# Minibinder design against a Sphingobacteriaceae lipoprotein

The target was a lipoprotein from Sphingobacteriaceae, or possibly one domain of it.

Target sequence: MLTGTLWSCNNPRHAENKDVSDTSEAKNHQHGQASEKLVLNNGVKWRVDLSTNSNVRNLQEILKKSNNGSGQSLPAYKKTQEDLQHGIDKMIIECKMKGPDHEALHKWLEPLIAQVAELKQASTVPDAASALKAIDAQADLYNQYFEL

Starting binder sequence: MKELLKKLYKFLKKREDEFIEEVKKKGKEMGIDDFSDDDIRKAMRFTRKYLEENIDSDDLSFSNLYMYLRKKGSPSQLIDFLFYVANEYLSSLN

All structures and binding outcomes here came from computational prediction, and none was measured experimentally.

Trial 1. Mutating binder Ser76 to Phe was predicted to stabilize the complex. From helix 5, the serine had reached only the target's His106, whereas the ring also lay against His102 and Glu103. Binder Gln77 lost its contact with His102, but the broader cover of this histidine-rich patch probably outweighed that. Phe76 entered the working design.

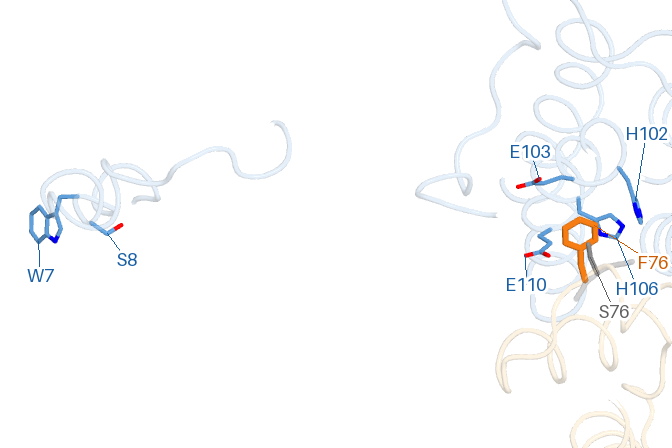
Ser76 to Phe near target His102, Glu103 and His106, with the old side chain gray, the new one orange and target residues blue. Throughout, dashed lines are the polar contacts of just the one model drawn; only those that persist from model to model count as bonds in the text.

Trial 2. With Phe62 to Tyr and Asn87 to Arg, predicted binding was much weaker. Tyr62, in helix 4, kept the phenylalanine's contacts with target Asp89 and Ile93, and Arg87 added a hydrogen bond to the backbone of Ile93, which the asparagine had only grazed. Elsewhere, binder Met1 lost Ile93, Ser61 lost Gln85, and Asp58 lost its salt bridge to Lys120. Either larger side chain may have shifted the fit, and neither was kept.

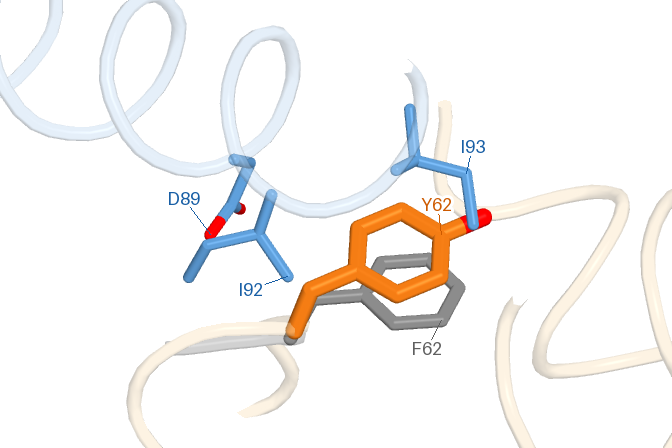
Phe62 to Tyr, with target Asp89, Ile92 and Ile93.

Trial 3. Asp58 to Ser together with Ser63 to Asn was expected to reduce affinity. In its loop, Ser58 retained a backbone hydrogen bond to target Lys120 but could not form the salt bridge. At the start of helix 4, Asn63 still bonded to target Asp89 and touched Ile113, while reaching Ile88 and the backbone of Gln85. The lost charge pair or crowding at position 63 could have been responsible. The working design stayed as it was.

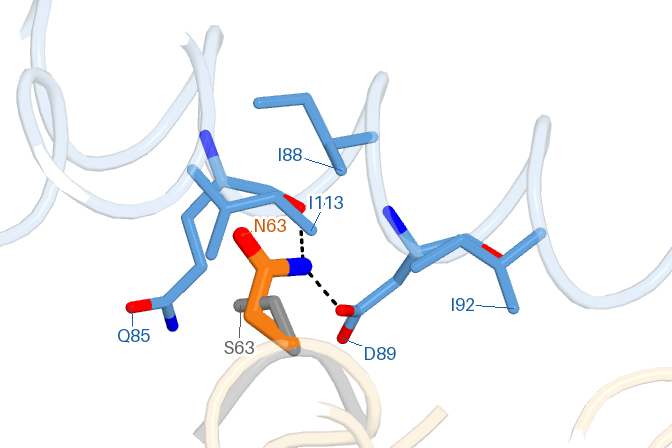
Ser63 to Asn among target Gln85, Ile88, Asp89, Ile92 and Ile113.

Trial 4. The combination of Met1 to Gln and Phe76 to Tyr was predicted to be harmful. The binder's N-terminal methionine had rested against target Asp89, Lys90 and Ile93; glutamine gave up Ile93 and hydrogen bonded to His86. Tyr76 preserved the ring's contacts and added a bond to the target's Glu103 backbone. The new hydrogen bonds may not have repaid the loss of nonpolar contact, and both mutations were discarded.

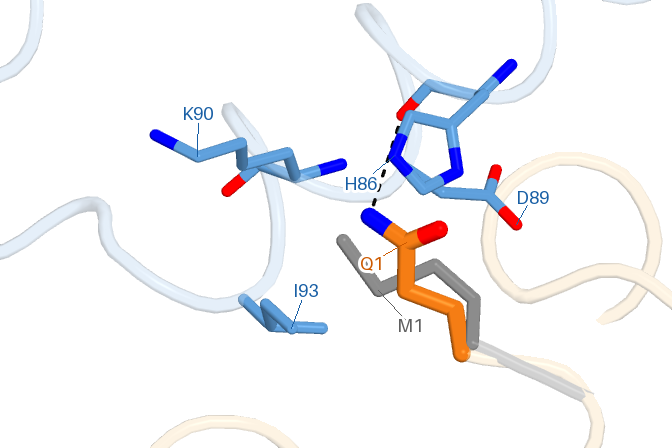
Met1 to Gln beside target His86, Asp89, Lys90 and Ile93, with the old binder overlaid on the new pose.

Trial 5. On its own, Met1 to Arg was predicted to destabilize the complex greatly. Arginine still touched target Ile93 and formed a salt bridge with Glu94, but it left Asp89 and Lys90. A likely reading was that this site suited an uncharged side chain lying along the target helix, and that a positive charge near Lys90 was unwelcome. Met1 remained.

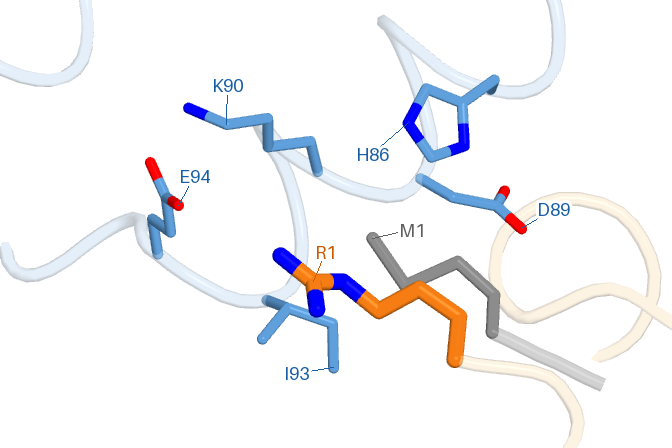
Met1 to Arg, with target His86, Asp89, Lys90, Ile93 and Glu94.

Trial 6. Changing Asp59 to Asn left predicted binding essentially unchanged. This loop aspartate had formed a salt bridge with target Lys120, which the neutral amide hardly reached. The bridge seemed dispensable, perhaps because binder Asp58 already paired with the same lysine. With nothing gained, the working design kept Asp59.

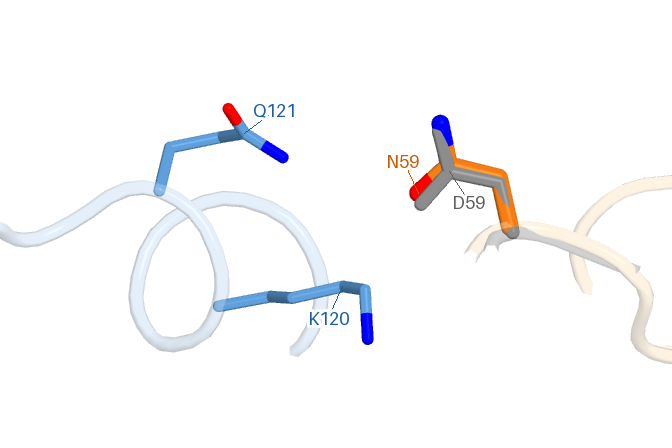
Asp59 to Asn near target Lys120 and Gln121.

Trial 7. Predicted binding was weaker after Asp58 to Trp and Ser61 to Gly. Tryptophan leaned against target Lys120 without the aspartate's salt bridge or backbone hydrogen bond. Glycine largely lost the serine's contact with target Gln85, and binder Ser63 stopped bonding to that glutamine, although Asp59 moved closer against Lys120. As in trial 3, removing Asp58 accompanied a setback, but a more flexible loop could also have contributed. The pair was dropped.

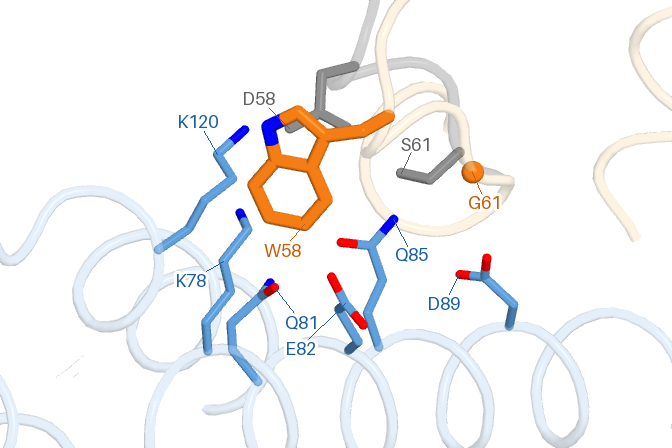
Asp58 to Trp and Ser61 to Gly, with target Gln85, Asp89 and Lys120 among the residues drawn.

Trial 8. Met1 to Leu, Asp59 to His and Phe76 to Asn were together expected to reduce affinity sharply. Leucine held the methionine's contacts and added target His86, while His59 replaced the salt bridge to Lys120 with simple packing. Asn76 bonded to target Glu103 and still touched His106, but no longer covered His102. Given trials 1 and 6, losing the ring at position 76 was the likeliest cause, though it was not isolated. None was retained.

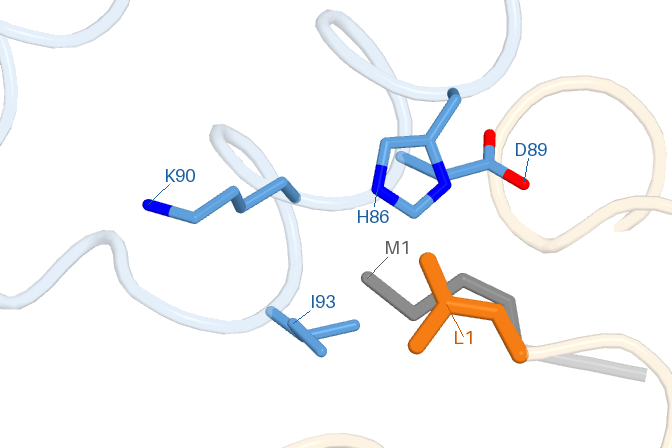
Met1 to Leu alongside target His86, Asp89, Lys90 and Ile93.

Trial 9. The set of Met1 to Phe, Phe62 to Ile and Tyr84 to Leu was predicted to be harmless but brought no advantage. Phe1 covered the methionine's site plus target His86. Ile62 kept the contacts with target Asp89 and Ile93 and added Ile92, while Leu84, like the tyrosine, only brushed Lys96. Binder Tyr66 also reached Ile92, and binder Glu88 gained a salt bridge to Lys96. These hydrophobic exchanges seemed tolerable as a group, but the working design was not altered.

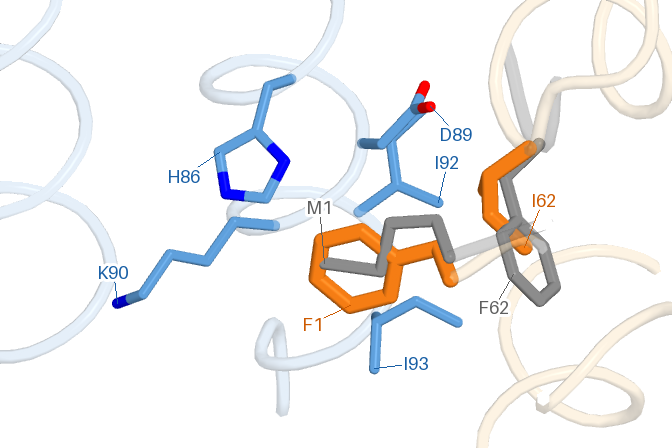
Met1 to Phe and Phe62 to Ile, with target His86, Asp89, Lys90, Ile92 and Ile93.

Trial 10. Ile32 to Arg, Asp56 to Asn and Asp80 to Ser were jointly predicted to be helpful. The loop isoleucine had merely touched target Lys98; arginine kept that contact, despite the like charge, and hydrogen bonded to the backbone of Lys96 and Met97. Position 56 had no lasting target contact in either form. Ser80, in helix 5, gave up the aspartate's hydrogen bonds to target His102 and His106, and binder Tyr84 settled against Lys96. The new hold on the target loop, or less negative charge near its glutamates, might have explained the gain. All three were carried forward.

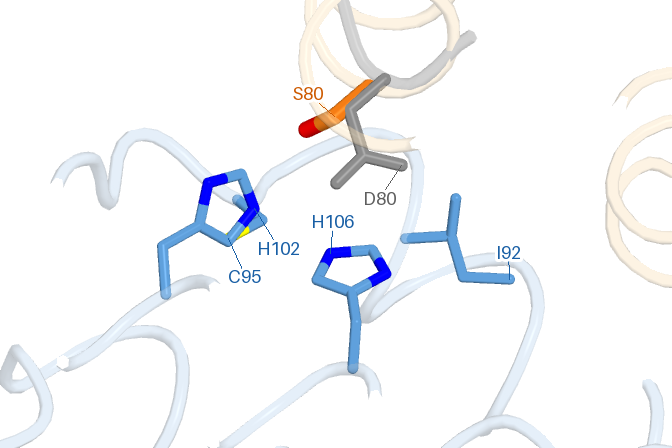
Asp80 to Ser near target Ile92, Cys95, His102 and His106.

Trial 11. Ser63 to Ala with Phe83 to Leu was expected to enhance affinity. Alanine lost the serine's side-chain hydrogen bonds to target Gln85 and Asp89, yet kept the backbone bond to Asp89 and the contact with Ile113. In helix 5, Leu83 touched target Ile92 but no longer Ile93, and binder Ser80 gained a hydrogen bond to His102. The smaller side chains may have let the helices seat more comfortably, although neither could be credited alone. Both joined the working design.

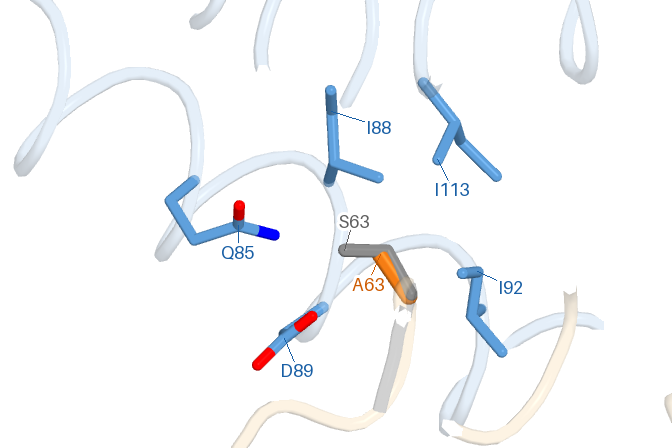
Ser63 to Ala among target Gln85, Ile88, Asp89, Ile92 and Ile113.

Trial 12. Phe62 to Leu and Arg70 to Leu were predicted to be very harmful in combination. Leu62 contacted the same target residues as the phenylalanine, but Leu70, in helix 4, could only rest against target Glu110 where arginine had formed a salt bridge. Binder Met1 also lost His86, and the hydrogen bonds from Arg32 to Lys96 and from Ser80 to His102 disappeared. Depriving Glu110 of its charged partner was a plausible cause, though a poorer shape at position 62 was also possible. Neither mutation was adopted.

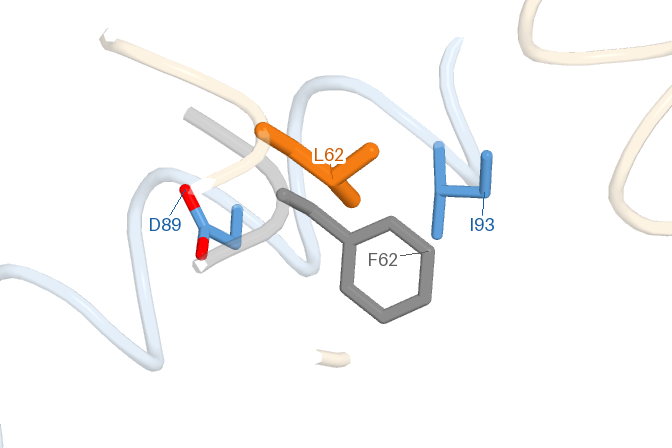
Phe62 to Leu beside target Asp89 and Ile93.

Trial 13. Asp59 to Val made no appreciable difference to predicted affinity. Valine traded the salt bridge with target Lys120 for nonpolar contact with the same residue. Together with trial 6, this suggested that position 59 needed neither charge nor polarity. The aspartate stayed.

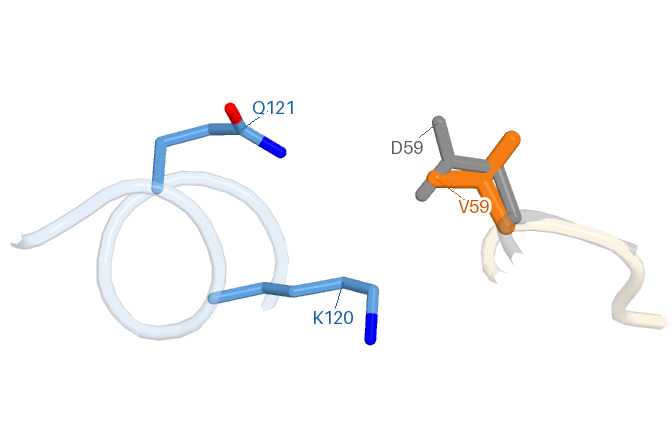
Asp59 to Val near target Lys120 and Gln121.

Trial 14. Predicted binding became far weaker with Ser61 to His and Tyr66 to Asn. His61 kept the contact with target Gln85 and added a hydrogen bond to Asp89. Tyr66, in helix 4, had hydrogen bonded to target His106 and Glu110 and packed against both of them and Ile113; the short asparagine scarcely reached any of these. Emptying this central site probably drove the decline, though His61 was not tested alone. The working design kept both original residues.

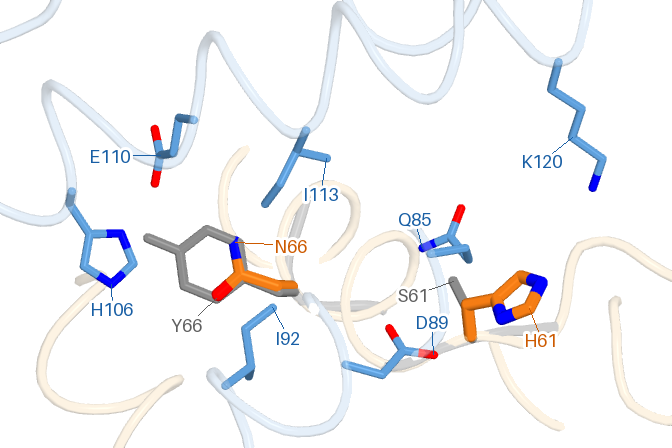
Tyr66 to Asn and Ser61 to His, with target Gln85, Asp89, His106, Glu110 and Ile113, and the old binder overlaid on the new pose.

Trial 15. Pairing Phe62 to Tyr with Leu83 to Val was predicted to destabilize the complex severely. Tyr62 again reproduced the phenylalanine's contacts, and Val83 touched target Ile93 as well as Ile92. Farther away, binder Arg32 lost its bond to Lys96 and its contact with Lys98, and Tyr84 also left Lys96. The local contacts did not explain the result. Tyr62 had now appeared in two large setbacks, hinting that its hydroxyl fitted poorly, though valine is also a weaker helix former than leucine. Both were set aside.

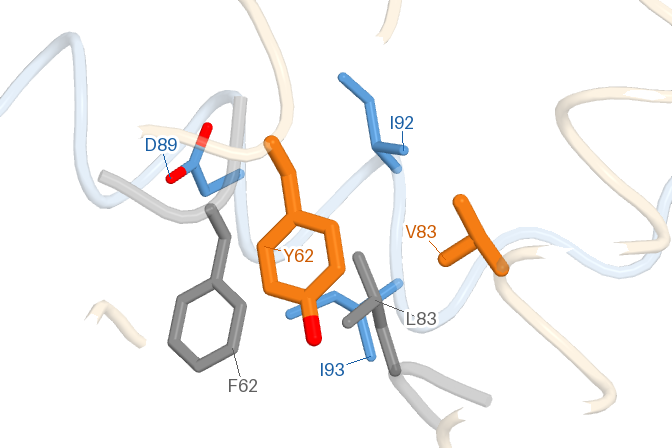
Phe62 to Tyr and Leu83 to Val, with target Asp89, Ile92 and Ile93.

Trial 16. Arg32 to Gln and Leu83 to Glu were together predicted to be neutral. Glutamine lost the hydrogen bond to the target's Lys96 backbone but kept the one to Met97 and the contact with Lys98. Glu83 lay against target Ile92 as leucine had. Unless opposing effects cancelled, position 32 did not require a positive charge, nor position 83 a fully hydrophobic side chain. The working design was left unchanged.

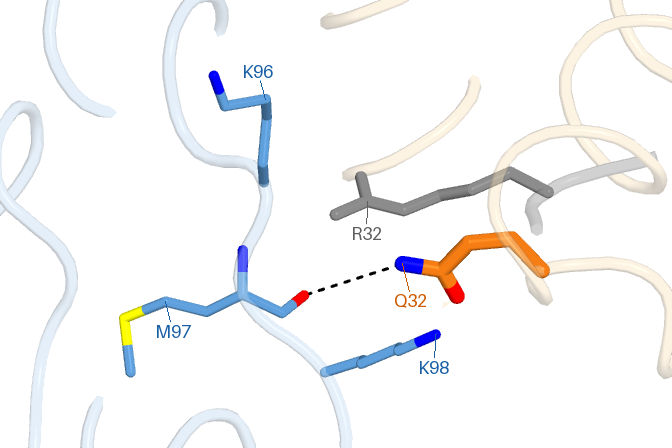
Arg32 to Gln beside target Lys96, Met97 and Lys98.

The best design overall was the one from trial 11, carrying Ile32 to Arg, Asp56 to Asn, Ser63 to Ala, Ser76 to Phe, Asp80 to Ser and Phe83 to Leu. Its interface was modelled with confidence, and its predicted binding was much stronger than that of the starting binder.

Final binder sequence: MKELLKKLYKFLKKREDEFIEEVKKKGKEMGRDDFSDDDIRKAMRFTRKYLEENINSDDLSFANLYMYLRKKGSPFQLISFLLYVANEYLSSLN

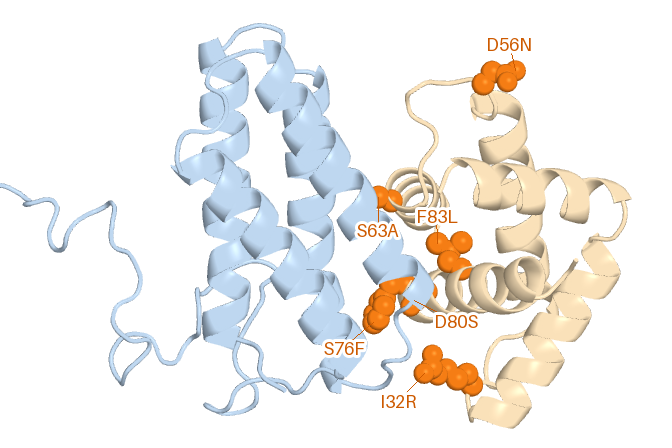
The whole final complex, with the target pale blue, the binder pale orange and the side chains that differ from the start as orange spheres.

The predictions favored a binder that covered the target's helical face with helices 4 and 5. The clearest gain was Phe76 over target His102, Glu103 and His106. Binder Tyr66 and Arg70 appeared to anchor the interface around target Glu110, and Asp58 seemed a more important partner for Lys120 than the permissive position 59. Near target Asp89 and Ile93, the models preferred hydrophobic residues, either Met1 with Phe62 or Phe1 with Ile62, along with backbone hydrogen bonds to Asp89 from positions 62 and 63. Small residues at 63 and 80, leucine at 83 and a long hydrogen-bond donor at 32 facing the target loop also featured in the favored designs, although that evidence came from combined mutations.

The predictions argued most directly against arginine at position 1. Less certainly, they disfavored tyrosine or leucine at 62, removal of the ring at 66 or 76, and loss of the charge at 58 or 70. Extra hydrogen bonds and salt bridges were an unreliable guide, since designs that gained them while giving up existing packing were often predicted to bind more weakly.